User: The target is a bacterial type II toxin-antitoxin system mRNA interferase toxin of the RelE/StbE family: MARYTLDIKPSARKELERLSDKLLANLVSRIDGLVVSPRPSACKKLRGYKDLWRIRFGDHRIVYIIDDDHKTVSVTRIAHRRDVYEQ

The starting design is a nanobody: DVQLVESGGGLVQPGGSLRLSCAASGFTLRDALNGWFRQAPGKEREFIGAIRRGSDTTYYEVSEKGRFTISRDNSKNTLYLQMNSLRPEDTAVYYCAAIFVGGSGGFSSYWGQGTLVTVSS

Computed backbone of the complex, before any changes:
């Protein structure tokens, strides 16, 4: 079973540190799941970006990059769904 | 050195119960967010639940509510998963994890090697 290296970018790290412990526990399990399965069934590739992906978890989006050559998943954002409604 | 070692897995009949242990060394469990996860063959790793840093507050995935109980014995530096009313679909390798967040070290997670639970008649 392939295992990827997990890289949490500073922007995502700041967003994780602001979460309640309850939400953090659930969200981290989704992030760590990407180490084993970087393309879970619920993932979506973001248009216009090479290897940029997202998965939803409740009212949040986890945005990440997959590098299959180096076996790395880089989490770039933990975004609340409400933050995208102001168009 | 951070180390987590799961134990207590094995073969159990449907409807049965099993208690898993996760012994931690190299750190104090209470200082980290501790979680239980499982992975069945061909499936994604699934979150079961977690116990909060510095308290006994627990969180569970909704689908496992009422059957599984997480506890921690701080004097033994050991995390437990009590599983009741087991079903064949609970067959999986079970993992514990320690999750460190904040401070200058940022985010990291550490995992055990897993313990196999087989639910079969």
């Amino acid at each position: 079973m392939a295992r990827y290296t997990l890289d949490i970018k500073p922007s995502a790290r700041k967003e994780l540190e602001r979460l309640s412990d309850k939400l953090l526990a659930n969200l981290v399990s989704r992030i760590d799941g990407l180490v084993v399965s970087p393309r879970p069934s619920a993932c979506k590739k973001l248009r216009g970006y090479k290897d940029l992906w997202r998965i939803r978890f409740g009212d949040h989006r986890i945005v990440y990059i997959i590098d299959d050559d180096h076996k790395t998943v880089s989490v770039t954002r933990i975004a609340h769904r409400r933050d995208v409604y102001e168009q | 050195d951070v180390q987590l070692v799961e134990s207590g897995g094995g073969l159990v009949q449907p409807g049965g119960s099993l208690r898993l242990s996760c012994a931690a060394s190299g750190f104090t469990l209470r200082d980290a967010l501790n979680g239980w996860f499982r992975q069945a063959p061909g499936k994604e790793r699934e979150f079961i639940g977690a116990i909060r840093r510095g308290s006994d507050t627990t969180y569970y995935e909704v689908s496992e509510k009422g059957r599984f109980t997480i506890s921690r014995d701080n004097s033994k530096n050991t995390l437990y998963l009590q599983m009741n009313s087991l079903r064949p679909e609970d067959t999986a390798v079970y993992y514990c994890a320690a999750i460190f967040v904040g401070g200058s070290g940022g985010f990291s997670s550490y995992w055990g090697q897993g313990t196999l639970v087989t639910v079969s008649s």

How does it sit on the toxin?

Model: It has no reliable placement, so none of its contacts can be assigned. All structures and changes in binding described here are computed predictions, not measurements. Residues are numbered sequentially along each chain, not by an antibody scheme. Each step edits the reference, meaning the best design so far, and is compared with it.

User: The first step is Val101→Phe with Gly102→Leu, in the binder's CDR3 loop. What happens?

Model: Neither old residue has a defined partner. Predicted affinity is essentially unchanged, and the start remains the reference. The pose is still uncertain, so extra hydrophobic bulk here seems insufficient to anchor the loop.

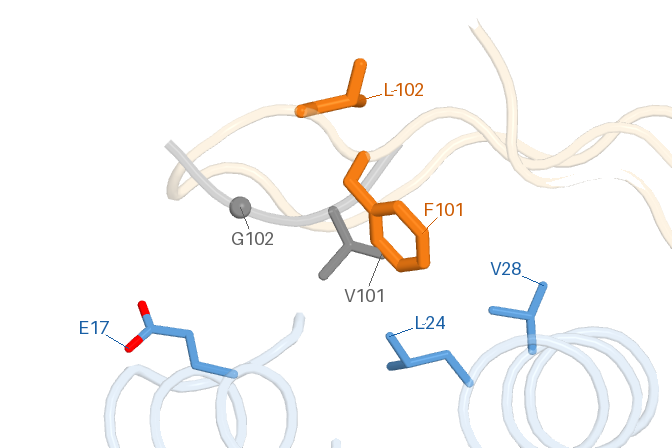
Val101→Phe and Gly102→Leu with target Glu17, Leu24 and Val28, showing old side chains in gray, new ones in orange and target residues in blue. Dashes in these pictures mark polar contacts in a single prediction; the description keeps to bonds found in a majority of the models.

User: What about Phe100→Tyr and Phe107→Tyr, also in CDR3?

Model: Both phenylalanines lack assignable contacts. Predicted affinity increases, and this becomes the reference. A defined pose appears, with Tyr107 lying against target Ile8, Arg13, Leu16 and Val28 and hydrogen bonding to target Asp32. Tyr100 has no consistent partner. Tyrosine plausibly suits position 107 by offering a ring to the hydrophobic patch and a hydroxyl to the neighboring acid, though the two edits are not tested separately.

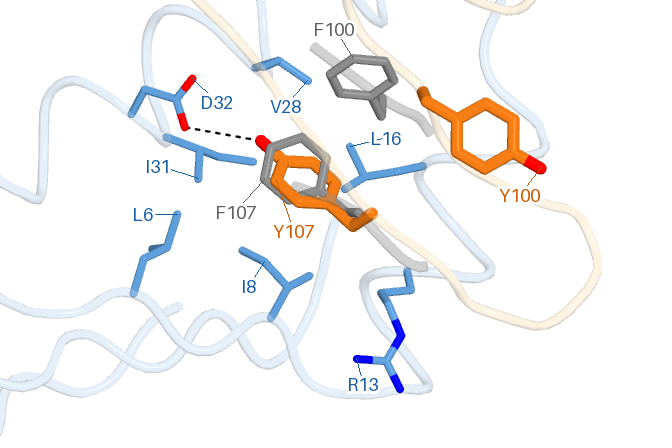
Phe107→Tyr and Phe100→Tyr with target residues including Ile8, Arg13, Leu16, Val28 and Asp32.

User: And Val101→Phe with Tyr107→Phe?

Model: Val101 rests against target Leu16, Glu17 and Leu24, while Tyr107 holds the patch just described. Predicted affinity decreases, and the pose becomes uncertain. Removing the hydroxyl may loosen the anchor, or a ring may crowd the space where valine fits.

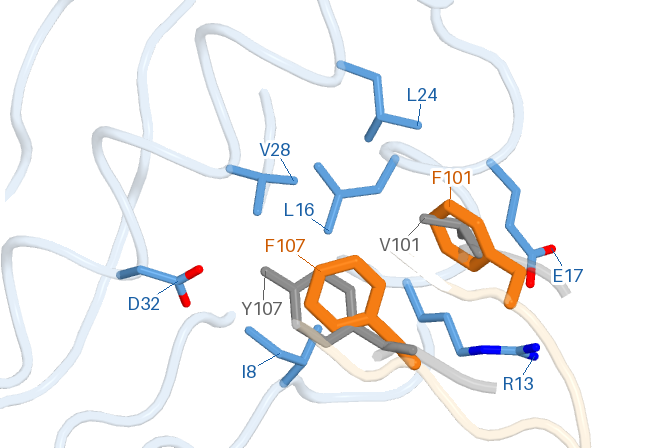
Tyr107→Phe and Val101→Phe with target residues including Leu16, Glu17, Leu24, Val28 and Asp32.

User: How about Val101→Trp and Tyr107→Leu?

Model: The old residues have those same contacts, both touching target Leu16. This pair also decreases predicted affinity, leaving no dependable placement. Tryptophan may be too large, and leucine offers neither a flat ring nor a hydrogen bond donor.

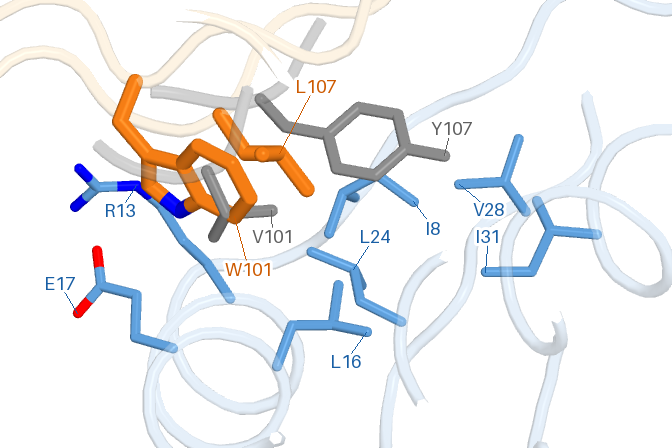
Tyr107→Leu and Val101→Trp with target residues including Ile8, Leu16, Leu24 and Val28.

User: What do Arg53→Tyr in CDR2 and Gly106→Asn in CDR3 do?

Model: Arg53 forms a salt bridge with target Asp21, and Gly106 grazes target Arg13. The result is a decrease in predicted affinity. With no clear pose to inspect, the lost charge pair and the loss of glycine's backbone freedom are both possible causes.

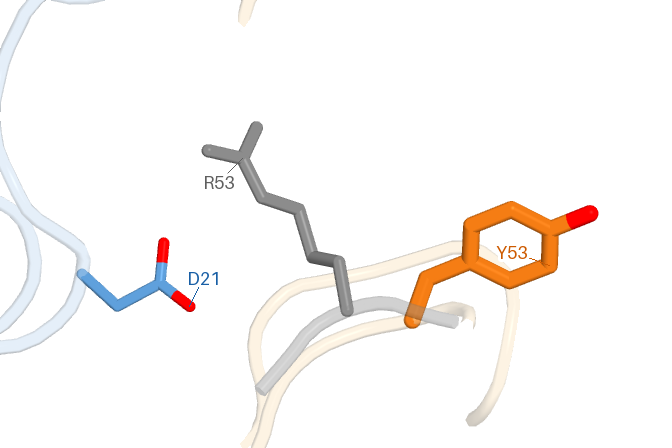
Arg53→Tyr with target Asp21.

User: And the CDR3 pair Ile99→Val and Ser109→Lys?

Model: Ile99 sits on Leu24, Ala25 and Val28 of a target helix, and Ser109 hydrogen bonds to target Asp32. Predicted affinity decreases sharply, and the binder no longer settles in one place. Valine may cover the helix less fully, while lysine, despite complementing the acid's charge, may be too long for serine's spot.

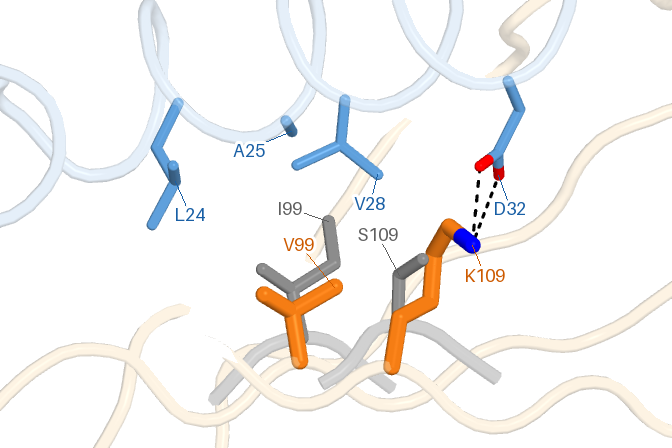
Ile99→Val and Ser109→Lys with target Leu24, Ala25, Val28 and Asp32.

User: What comes of Arg53→Lys with Ser108→Ala?

Model: Arg53 pairs with target Asp21, whereas Ser108 in CDR3 has no lasting contact. Predicted affinity increases, and both edits enter the reference. Neither new residue touches the target consistently. Elsewhere, the binder's framework Arg45 gains a salt bridge to target Asp32, Tyr107 and Ser109 lose their hydrogen bonds to that acid, and binder Tyr59 leaves target Lys22. These shifts do not clearly explain the gain.

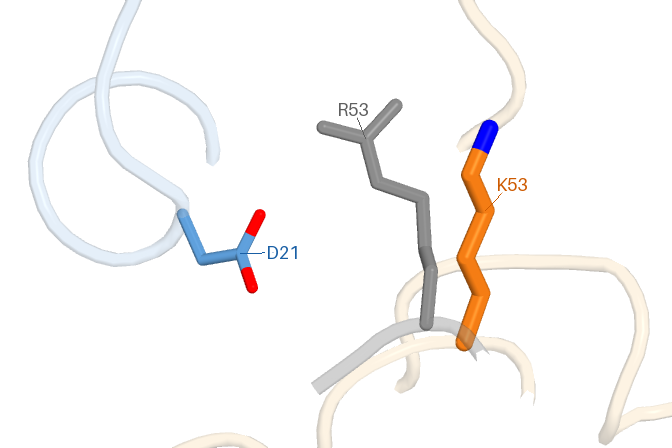
Arg53→Lys with target Asp21.

User: How does Arg52→Lys with Ile99→Val fare?

Model: Arg52 in CDR2 makes a salt bridge to target Asp21, and Ile99 covers target Leu24, Ala25 and Val28. There is a large decrease in predicted affinity, with no trustworthy pose. Both steps containing Val99 fare badly, which suggests that isoleucine's extra carbon matters, but each includes another edit.

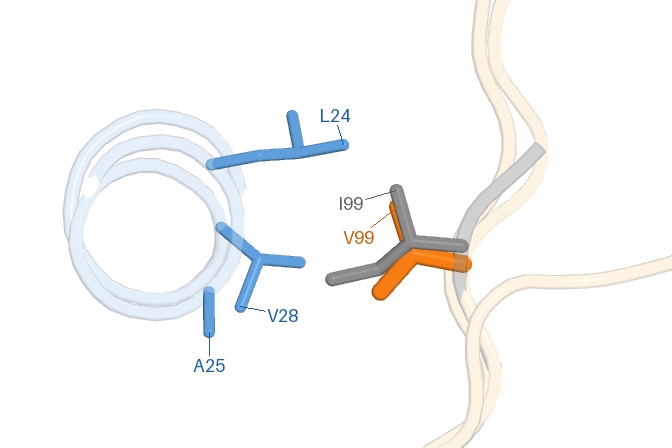
Ile99→Val with target Leu24, Ala25 and Val28.

User: What about Arg52→Ser and Gly105→Arg?

Model: Arg52 has its bridge to target Asp21, and Gly105 in CDR3 has no regular partner. Predicted affinity increases greatly, making this the reference. Ser52 hydrogen bonds to target Asp21, while Arg105 finds no stable contact.

Binder Leu33 now meets target Ala25, binder Arg45 hydrogen bonds to target Ser29, and binder Tyr60 makes a backbone hydrogen bond with target Lys22. The salt bridges from binder Arg45 to target Asp32 and binder Glu61 to target Lys22 disappear, as does Ile99's contact with target Leu24. A small serine may let the helix seat better, although Arg105 could contribute indirectly.

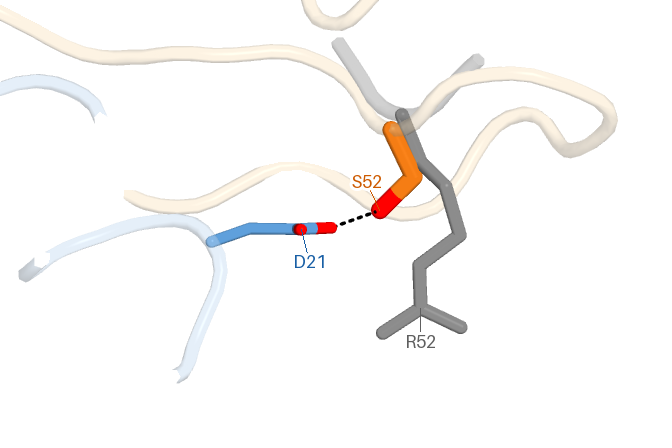
Arg52→Ser with target Asp21.

User: And Gly106→Arg with Tyr107→Phe?

Model: Gly106 brushes target Arg13. In this reference, Tyr107 lies against target Leu6, Ile8, Leu16 and Val28, and both it and Ser109 again hydrogen bond to target Asp32. The edits decrease predicted affinity steeply. Phe107 keeps much of the packing, but both hydrogen bonds vanish, and new contacts elsewhere, including binder Arg45's bridge to that acid, apparently do not compensate. Arg106 only skims target Arg13 and may add charge repulsion.

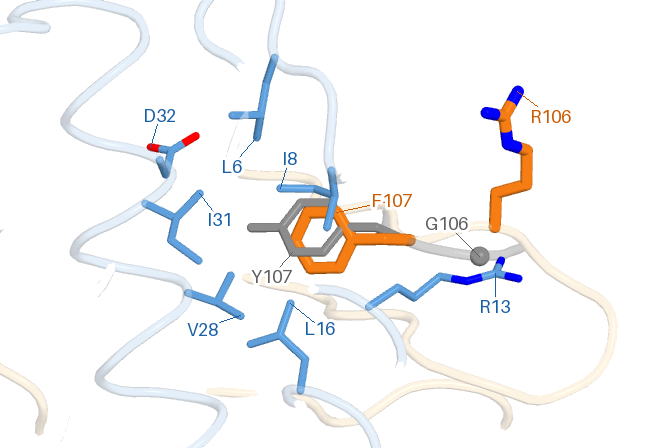
Tyr107→Phe and Gly106→Arg with target residues including Ile8, Arg13, Leu16, Val28 and Asp32.

User: What follows from Tyr59→Phe and Tyr107→Arg?

Model: Tyr59 in CDR2 leans on target Asp21 and Lys22, and Tyr107 fills the hydrophobic patch. Predicted affinity decreases greatly. Phe59 keeps its partners, but Arg107 makes only glancing contact with target Ile8, and framework contacts to target Lys22 and Ser29 are lost. A charged side chain is probably a poor substitute for a ring on this nonpolar surface.

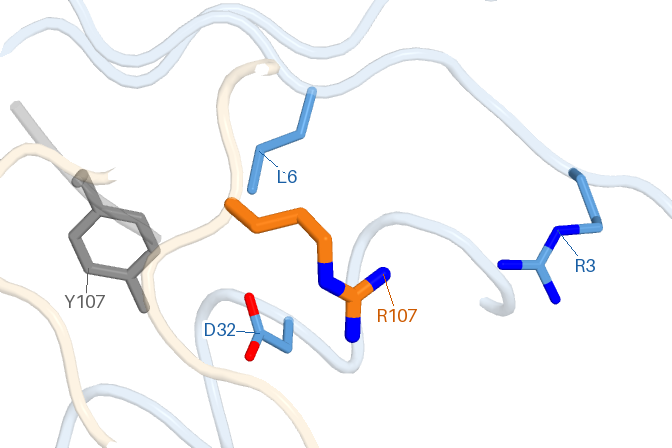
Tyr107→Arg with target Arg3, Leu6 and Asp32, the old binder overlaid on the new pose.

User: How about Leu33→Asn in CDR1 with Ser52→Arg?

Model: Leu33 touches target Asp21, Leu24 and Ala25, and Ser52 bonds to the same aspartate. A large decrease in predicted affinity follows, and the placement becomes unclear. Polar asparagine may suit the helix face poorly. Restoring the long arginine may also cost something, though earlier references hold a pose with it.

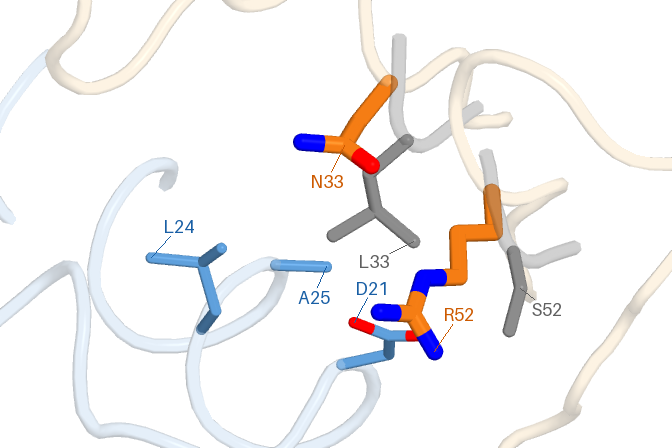
Leu33→Asn and Ser52→Arg with target Asp21, Leu24 and Ala25.

User: What do Gly106→Asp and Ser109→Leu do?

Model: Gly106 lightly touches target Arg13, and Ser109 hydrogen bonds to target Asp32. Predicted affinity decreases. Asp106 gains a salt bridge with target Arg13, and Leu109 presses against target Val28 and Asp32. That acid loses its bonds from binder positions 107 and 109, though binder Arg45 switches to it from target Ser29. Placing leucine against a carboxylate, or restricting the loop, may outweigh the new charge pairs.

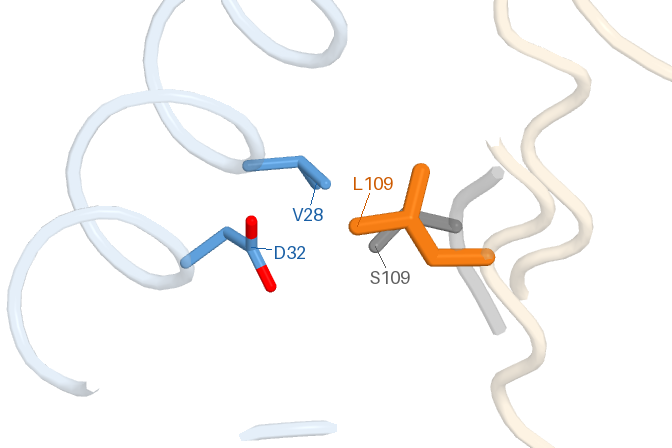
Ser109→Leu with target Val28 and Asp32.

User: And Tyr59→Val with Gly102→Ala?

Model: Tyr59 contacts target Asp21 and Lys22, while Gly102 just reaches target Glu17. Predicted affinity holds about level, so the reference stays. Val59 retains only the lysine contact, and Ala102 rests on the glutamate. Binder Ile99 regains target Leu24, while binder Leu33, Arg45 and Tyr60 give up contacts. The gains and losses may simply cancel.

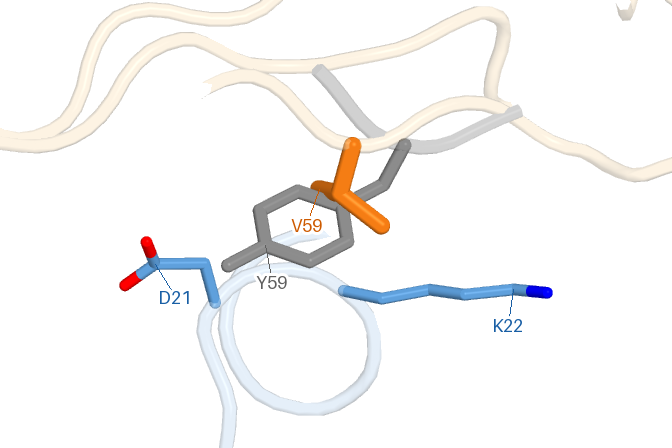
Tyr59→Val with target Asp21 and Lys22.

User: What about Ser52→His and Gly102→Gln?

Model: Ser52 bonds to target Asp21, and Gly102 sits at the edge of target Glu17. This step brings a large decrease in predicted affinity. His52 keeps the hydrogen bond and adds packing, while Gln102 hardly engages the glutamate. Despite some new contacts elsewhere, those that binder Leu33, Arg45 and Tyr60 gained alongside Ser52 are lost. Histidine's bulk may shift the helix, but the previous step loses the same contacts without penalty, so the explanation is incomplete.

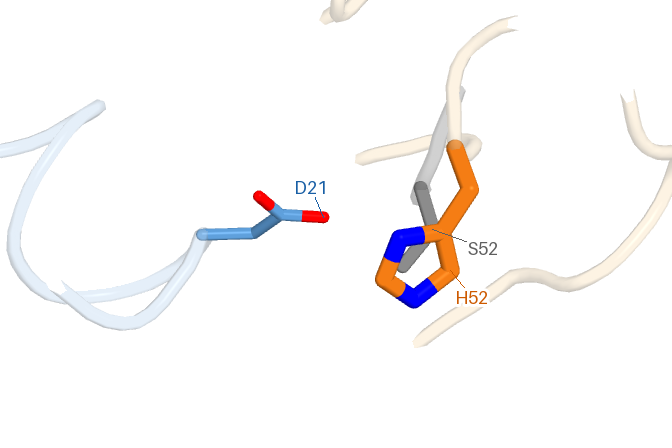
Ser52→His with target Asp21.

User: How does Tyr59→Phe with Gly106→Gln fare?

Model: Tyr59 lies on target Asp21 and Lys22, and Gly106 grazes target Arg13. Predicted affinity decreases sharply. Phe59 keeps its contacts, and Gln106 both packs and hydrogen bonds with target Arg13. However, binder Phe47 and Tyr60 lose their contacts with target Lys22, and binder Arg45 loses target Ser29. The same losses accompany the other Phe59 step, hinting at a cost from that edit, though replacing glycine may also hurt.

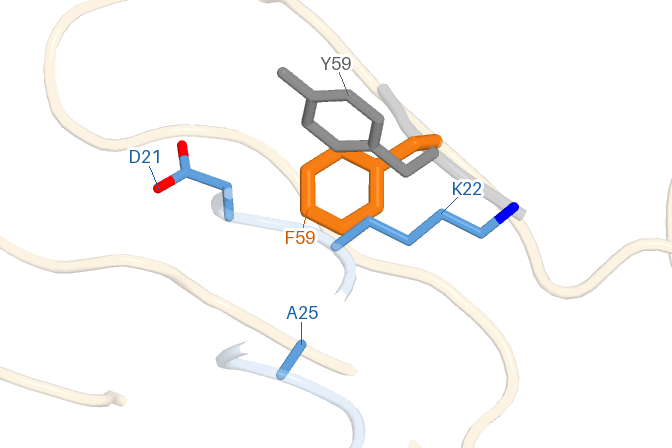
Tyr59→Phe with target Asp21, Lys22 and Ala25.

User: Which design is best overall?

Model: It is the reference carrying Arg52→Ser, Arg53→Lys, Phe100→Tyr, Gly105→Arg, Phe107→Tyr and Ser108→Ala, with a confidently modelled interface and far higher predicted affinity than the start: DVQLVESGGGLVQPGGSLRLSCAASGFTLRDALNGWFRQAPGKEREFIGAISKGSDTTYYEVSEKGRFTISRDNSKNTLYLQMNSLRPEDTAVYYCAAIYVGGSRGYASYWGQGTLVTVSS

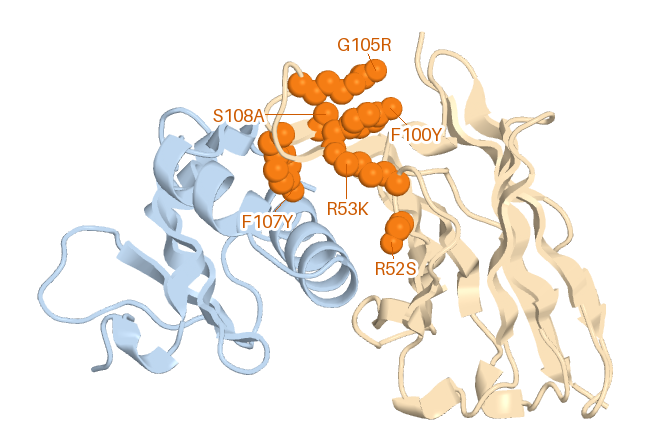
The final complex, with the target pale blue, the binder pale orange and side chains that differ from the start as orange spheres.

User: What does this target want from a binder?

Model: The predictions favor hydrophobic cover for its helices and adjoining strand, with polar partners for target Asp21 and Asp32. Binder Tyr107 provides both, spanning target Leu6, Ile8, Leu16 and Val28 while bonding to Asp32. The binder's aliphatic Leu33, Ile99 and Val101 cover the surface around target Leu24 and Ala25. Small hydroxyl side chains appear to suit binder positions 52 and 109, each beside an aspartate.

The nanobody's framework shares the load. Phe37, Phe47 and Trp111 lie along the helix, with Trp111 also bonding to target Asp32, and Arg45 and Tyr60 add hydrogen bonds. Nearby, CDR2 Tyr59 covers target Asp21 and Lys22.

The predictions disfavor designs that replace Tyr107 or Gly106, shorten Ile99, make Leu33 polar, put phenylalanine at 59, or enlarge Ser52 or Ser109, and aromatic rings at 101 show no benefit. Because the edits come in pairs, these preferences are inferences. Overall, the predictions favor preserving the fit of the whole binding face over adding a local salt bridge or hydrogen bond.